Target, a response regulatory domain-containing protein from Streptomyces: MITVLLVATDEEAVVLREHIHRNPHFRVISHTPSPRLALAQAHVLLPDVAVLDPSMNGDSDPAVLFTGLRALAPPSGVILRTTPATADFPELGDVLEEGAVHRAPRDDENSLMEALITIGRRRESCDPDR

Starting binder, a nanobody: QVQLQESGGGLVQAGGSLRLSCAASAAVSNIVFYGWYRQAPGKERAAAAAADSDDNTVAADSVKGRFTISRDNAKNTVYLQMNSLKPEDTAVYYCAAFYAAGPPRLYWGQGTQVTVSS

The site is largely helical, comprising target residues R36, L37, L39, A40, Q41, H43, V44, L45, V64 and G68, with S34 and D59 in loops. Both chains are numbered sequentially, without an antibody numbering scheme. All structures and binding outcomes here come from computational prediction, not measurement. Each variant is built on and compared with the working design, the best so far.

## Variant 1

Q: If we make F33→Y in the binder's CDR1, do we lose affinity?

A: Yes, predicted affinity falls sharply. F33 rests against the target's L39, A40 and H43, whereas the tyrosine variant has no reliable modelled pose. The added hydroxyl may find neither room nor a polar partner on this largely nonpolar patch. The starting sequence remains the working design.

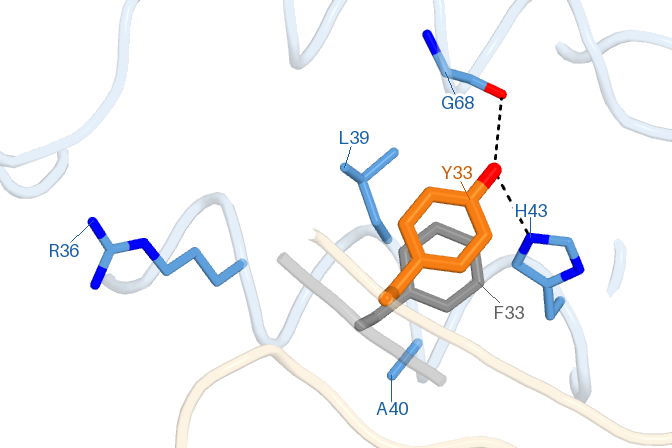
F33→Y near target L39, A40 and H43, with the old side chain gray, the new one orange and target residues blue. These views use one predicted model apiece and draw its polar contacts as dashes; a bond that most other predictions lack is treated as absent in the text.

## Variant 2

Q: How would you characterise the effect of F98→L and A100→V, both in CDR3?

A: Unfavourable: predicted binding suffers. F98 lies against target V64, T67 and G68, but leucine only grazes these and L39. Valine at 100 keeps alanine's contact with target V64. Losing the broad aromatic face is the likelier cause, though the pair is not separated. Neither is kept.

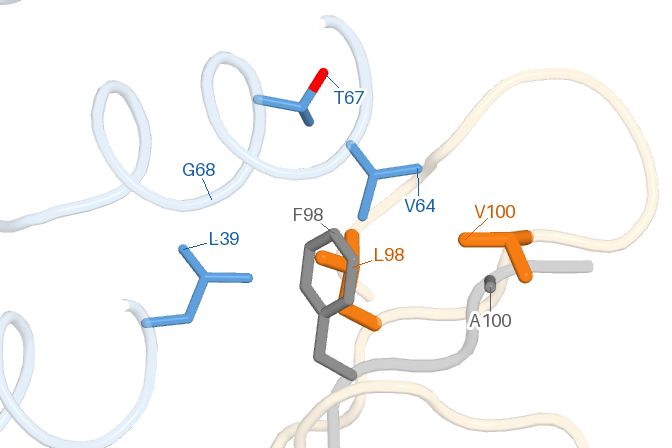
F98→L and A100→V beside target L39, V64, T67 and G68.

## Variant 3

Q: Does N56→Y in CDR2, together with F98→L, reduce binding?

A: Yes, predicted binding drops steeply. N56 normally touches target L37, and F98 covers the patch around target V64, but this variant cannot be placed with confidence. A bulky ring at 56 may compound looser packing at 98. Both are discarded.

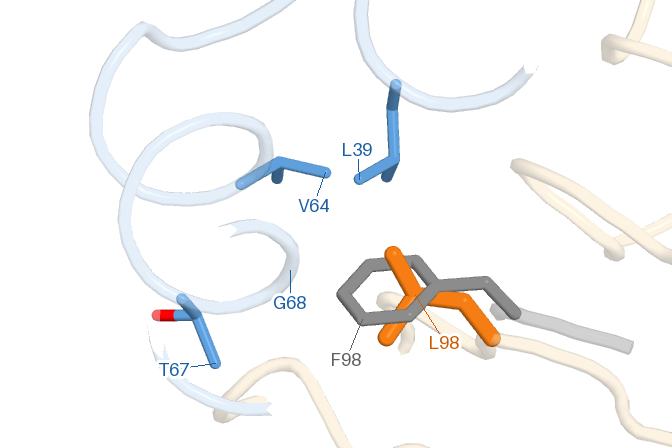
F98→L with target L39, V64, T67 and G68.

## Variant 4

Q: If we make F98→H and P104→V in CDR3, do we lose affinity?

A: Yes, a great deal is predicted to be lost. Both original residues contact target V64 and T67, and no dependable complex emerges without them. Histidine is more polar than phenylalanine, and removing proline may loosen the loop; either could matter. The working design stands.

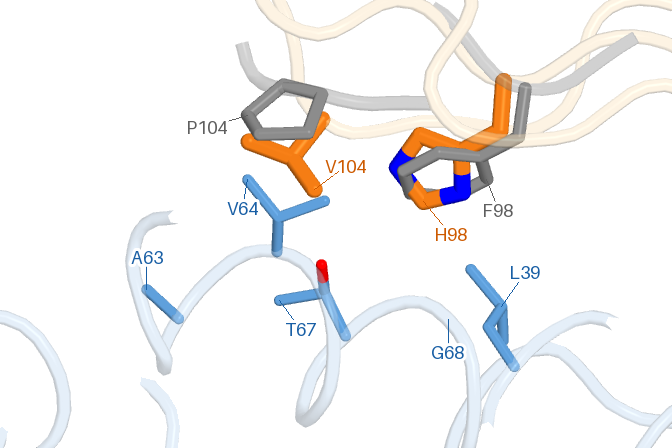
F98→H and P104→V near target V64, T67 and G68.

## Variant 5

Q: What effect do V58→Y in CDR2 and P104→Y in CDR3 have on binding?

A: A strongly unfavourable one, by prediction. V58 nestles among target A40, Q41 and V44, while P104 meets target V64 and T67. The variant's pose is uncertain, perhaps because large rings crowd places suited to compact side chains. Neither mutation is retained.

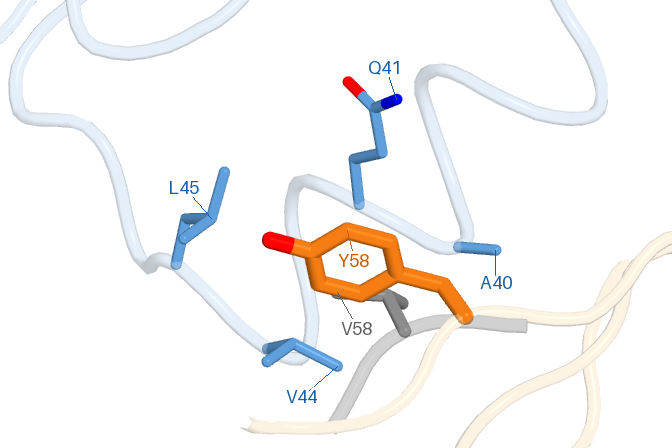
V58→Y beside target A40, Q41, V44 and L45.

## Variant 6

Q: Does F33→Y, combined with S53→G in CDR2, reduce binding?

A: Yes, the predicted reduction is large. Glycine removes the serine that hydrogen-bonds to target R36, and no trustworthy pose results. F33→Y has that effect alone, so we learn little about position 53. The pair is dropped.

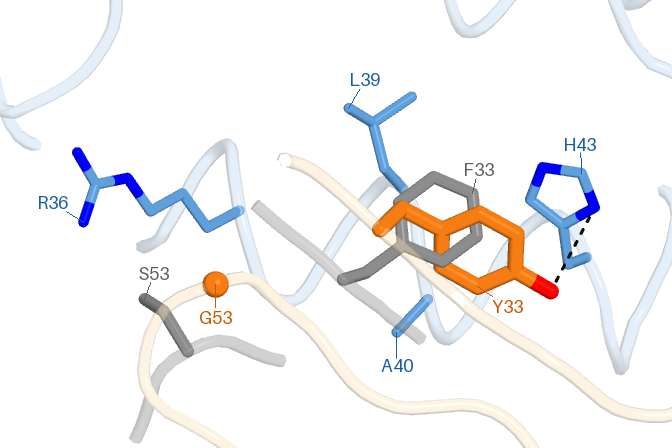
F33→Y and S53→G with target R36, L39, A40 and H43.

## Variant 7

Q: If we make A50→G in CDR2 and L106→N in CDR3, do we lose affinity?

A: Yes, computed affinity falls far. A50 sits against target A40, and L106 brushes target H43. The variant has no convincing placement. Both mutations remove nonpolar surface, and glycine may also destabilise the binder's backbone, but their shares are unknown. Neither carries forward.

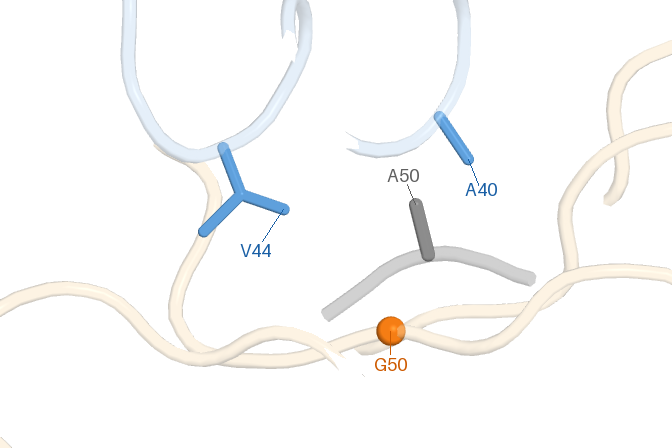
A50→G near target A40 and V44.

## Variant 8

Q: How does binding respond to V28→T in CDR1 and Y99→F in CDR3?

A: Unfavourably: modelled binding weakens. Neither position touches the target consistently, before or after, yet binder P104 loses its contact with target V64. The contacts do not explain why, though a shift in loop shape is possible. The working design is unchanged.

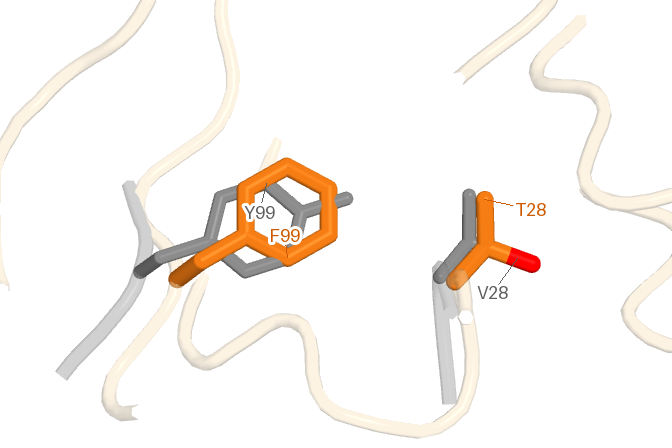
V28→T and Y99→F, with the old binder laid onto the new pose and no target residue close enough to draw.

## Variant 9

Q: Does F98→Y reduce binding?

A: No, it increases predicted binding. The ring trades target V64, T67 and G68 for L39 and H43, and binder V58 now reaches target L45. Binder V32, Y37 and A50 give up packing against target V64, H43 and A40, respectively.

The interface seems to settle differently. Given the leucine and histidine variants, a large aromatic ring may suit position 98, although no hydrogen bond accounts for the hydroxyl's benefit. F98→Y enters the working design.

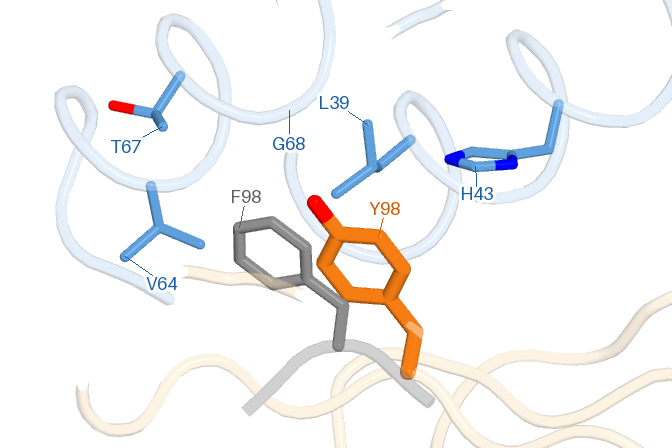
F98→Y among target L39, H43, V64, T67 and G68.

## Variant 10

Q: If we make D52→I in CDR2 and R105→K in CDR3, do we lose affinity?

A: Yes, expected affinity falls heavily. D52 lies against target R36 and L37, while R105 has no lasting target contact. With no reliable pose for the variant, the contacts cannot show which mutation is responsible. Both are set aside.

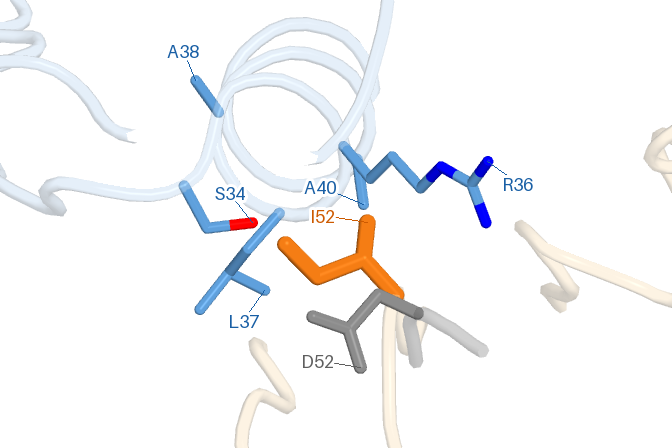
D52→I near target S34, R36 and L37, with the variant laid onto the earlier design's pose.

## Variant 11

Q: How would you characterise the effect of V32→P in CDR1?

A: Very unfavourable: predicted binding suffers badly. V32 leans on target R36, and the proline variant finds no settled position. Proline restricts the backbone and lacks an amide hydrogen, so it may distort the loop that also presents F33. V32 stays.

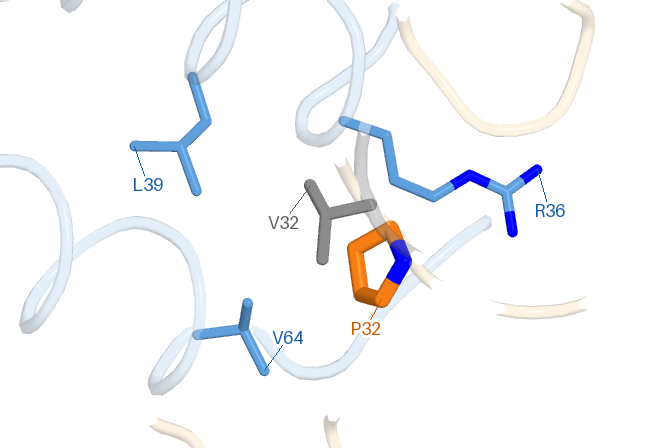
V32→P beside target R36, L39 and V64.

## Variant 12

Q: Does F33→Y, paired with N56→D, reduce binding?

A: Yes, by a wide predicted margin. The original residues contact target L39, A40 and H43 (from 33) and L37 (from 56), but this complex cannot be modelled confidently. Tyrosine at 33 again seems a sufficient explanation, leaving aspartate's effect unresolved. Neither is adopted.

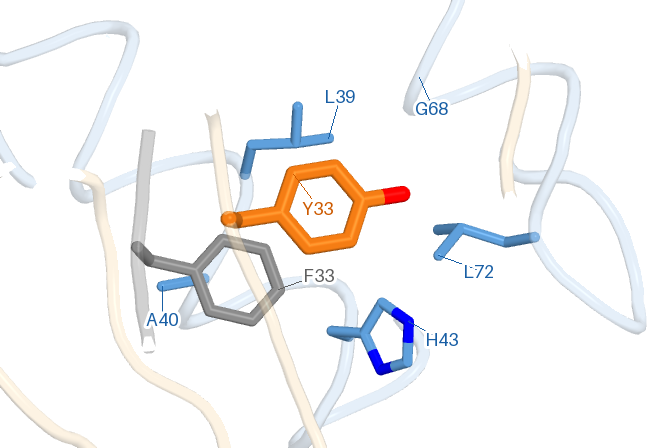
F33→Y near target L39, A40, H43 and L72.

## Variant 13

Q: If we make D52→P and S53→N in CDR2, do we lose affinity?

A: No, we gain predicted affinity. N53 gives up serine's hydrogen bond to target R36, but P52 keeps the packing against R36 and L37 and adds a backbone hydrogen bond to R36. Binder I31 and V32 also form backbone hydrogen bonds to R36, and binder A50 regains target A40.

Arginine can donate to several carbonyls at once, and the altered loop may let it do so here. Neither mutation can be credited alone, and both join the working design.

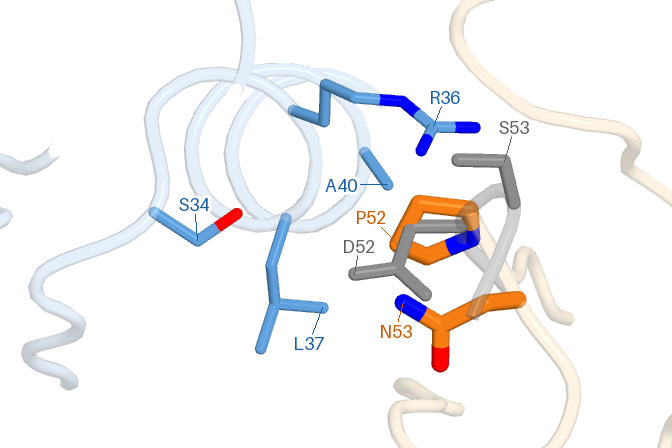
D52→P and S53→N with target S34, R36, L37 and A40.

## Variant 14

Q: What effect do I31→A in CDR1 and P52→I have on binding?

A: A favourable one: predicted binding improves. A31 keeps the backbone hydrogen bond to target R36, which needs no large side chain. I52 still contacts target R36 and L37 but loses proline's hydrogen bond, and binder Y98 leaves target H43.

These contacts do not explain the gain, though isoleucine may fit well against leucine and arginine's nonpolar stem. Variant 10 also carries I52, so its poor showing probably reflects R105→K or the different neighbouring residues. Both new mutations are kept.

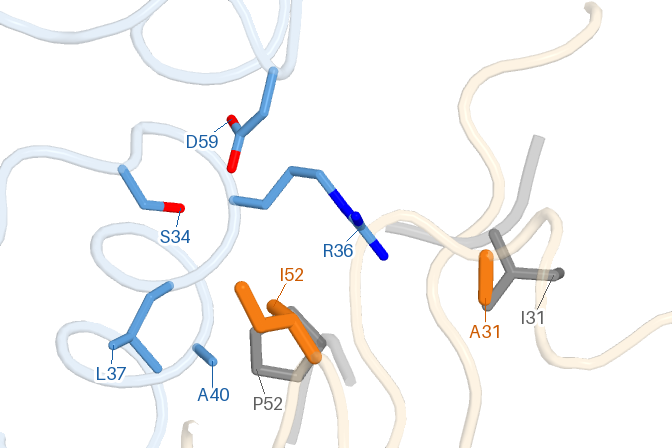
P52→I and I31→A near target R36, L37 and D59.

## Variant 15

Q: Does restoring two starting residues, with I52→D and Y98→F, reduce binding?

A: Yes, predicted binding falls markedly. D52 still touches target R36 and L37, but F98 shifts from target L39 to G68, and binder A31 and V32 lose their backbone hydrogen bonds to R36. Aspartate may compete for that arginine, while Y98→F undoes an earlier gain; their contributions are not separated. The working design stands.

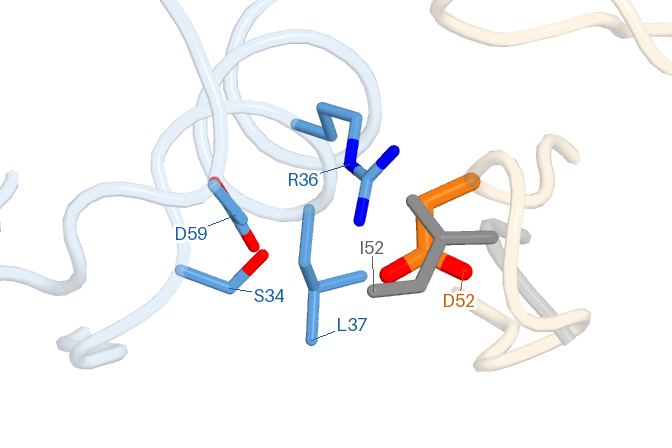
I52→D beside target S34, R36, L37 and D59.

## What the target wants

The best design overall is variant 14: QVQLQESGGGLVQAGGSLRLSCAASAAVSNAVFYGWYRQAPGKERAAAAAAINDDNTVAADSVKGRFTISRDNAKNTVYLQMNSLKPEDTAVYYCAAYYAAGPPRLYWGQGTQVTVSS

It carries I31→A, D52→I, S53→N and F98→Y. Its interface is confidently modelled, and it is predicted to bind far better than the starting nanobody.

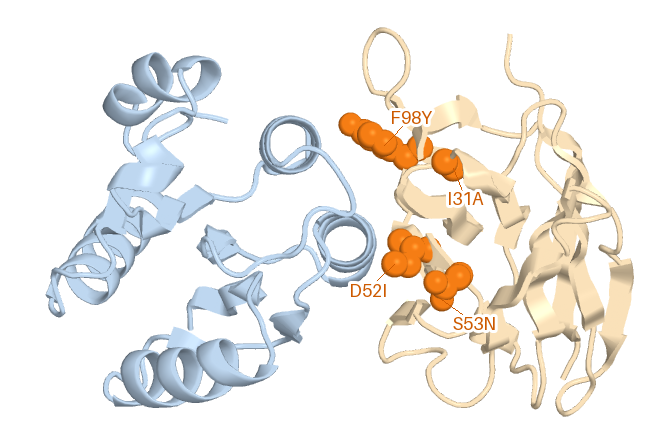
The final complex, with the target pale blue, the binder pale orange and side chains that differ from the start as orange spheres.

The predictions favour nonpolar packing along the target's helical face, anchored by hydrogen bonds. Target R36 is best met by the backbone of binder residues 31 and 32, with alanine sufficient at 31, valine at 32 and an uncharged, nonpolar residue such as isoleucine at 52. Phenylalanine at 33 covers target L39, A40 and H43, and tyrosine is preferred at 98, against target L39.

Compact binder residues A47, A50 and V58 fit the stretch from target A40 to L45. Binder Y37 hydrogen-bonds to target H43, while binder N56, A100 and L106 rest on target L37, V64 and H43, respectively.

The clearest things to avoid, by prediction, are tyrosine at 33 and proline at 32. Leucine or histidine at 98, tyrosine at 56, 58 or 104, glycine at 50 and a return to aspartate at 52 also look unfavourable, though each appears only alongside another mutation.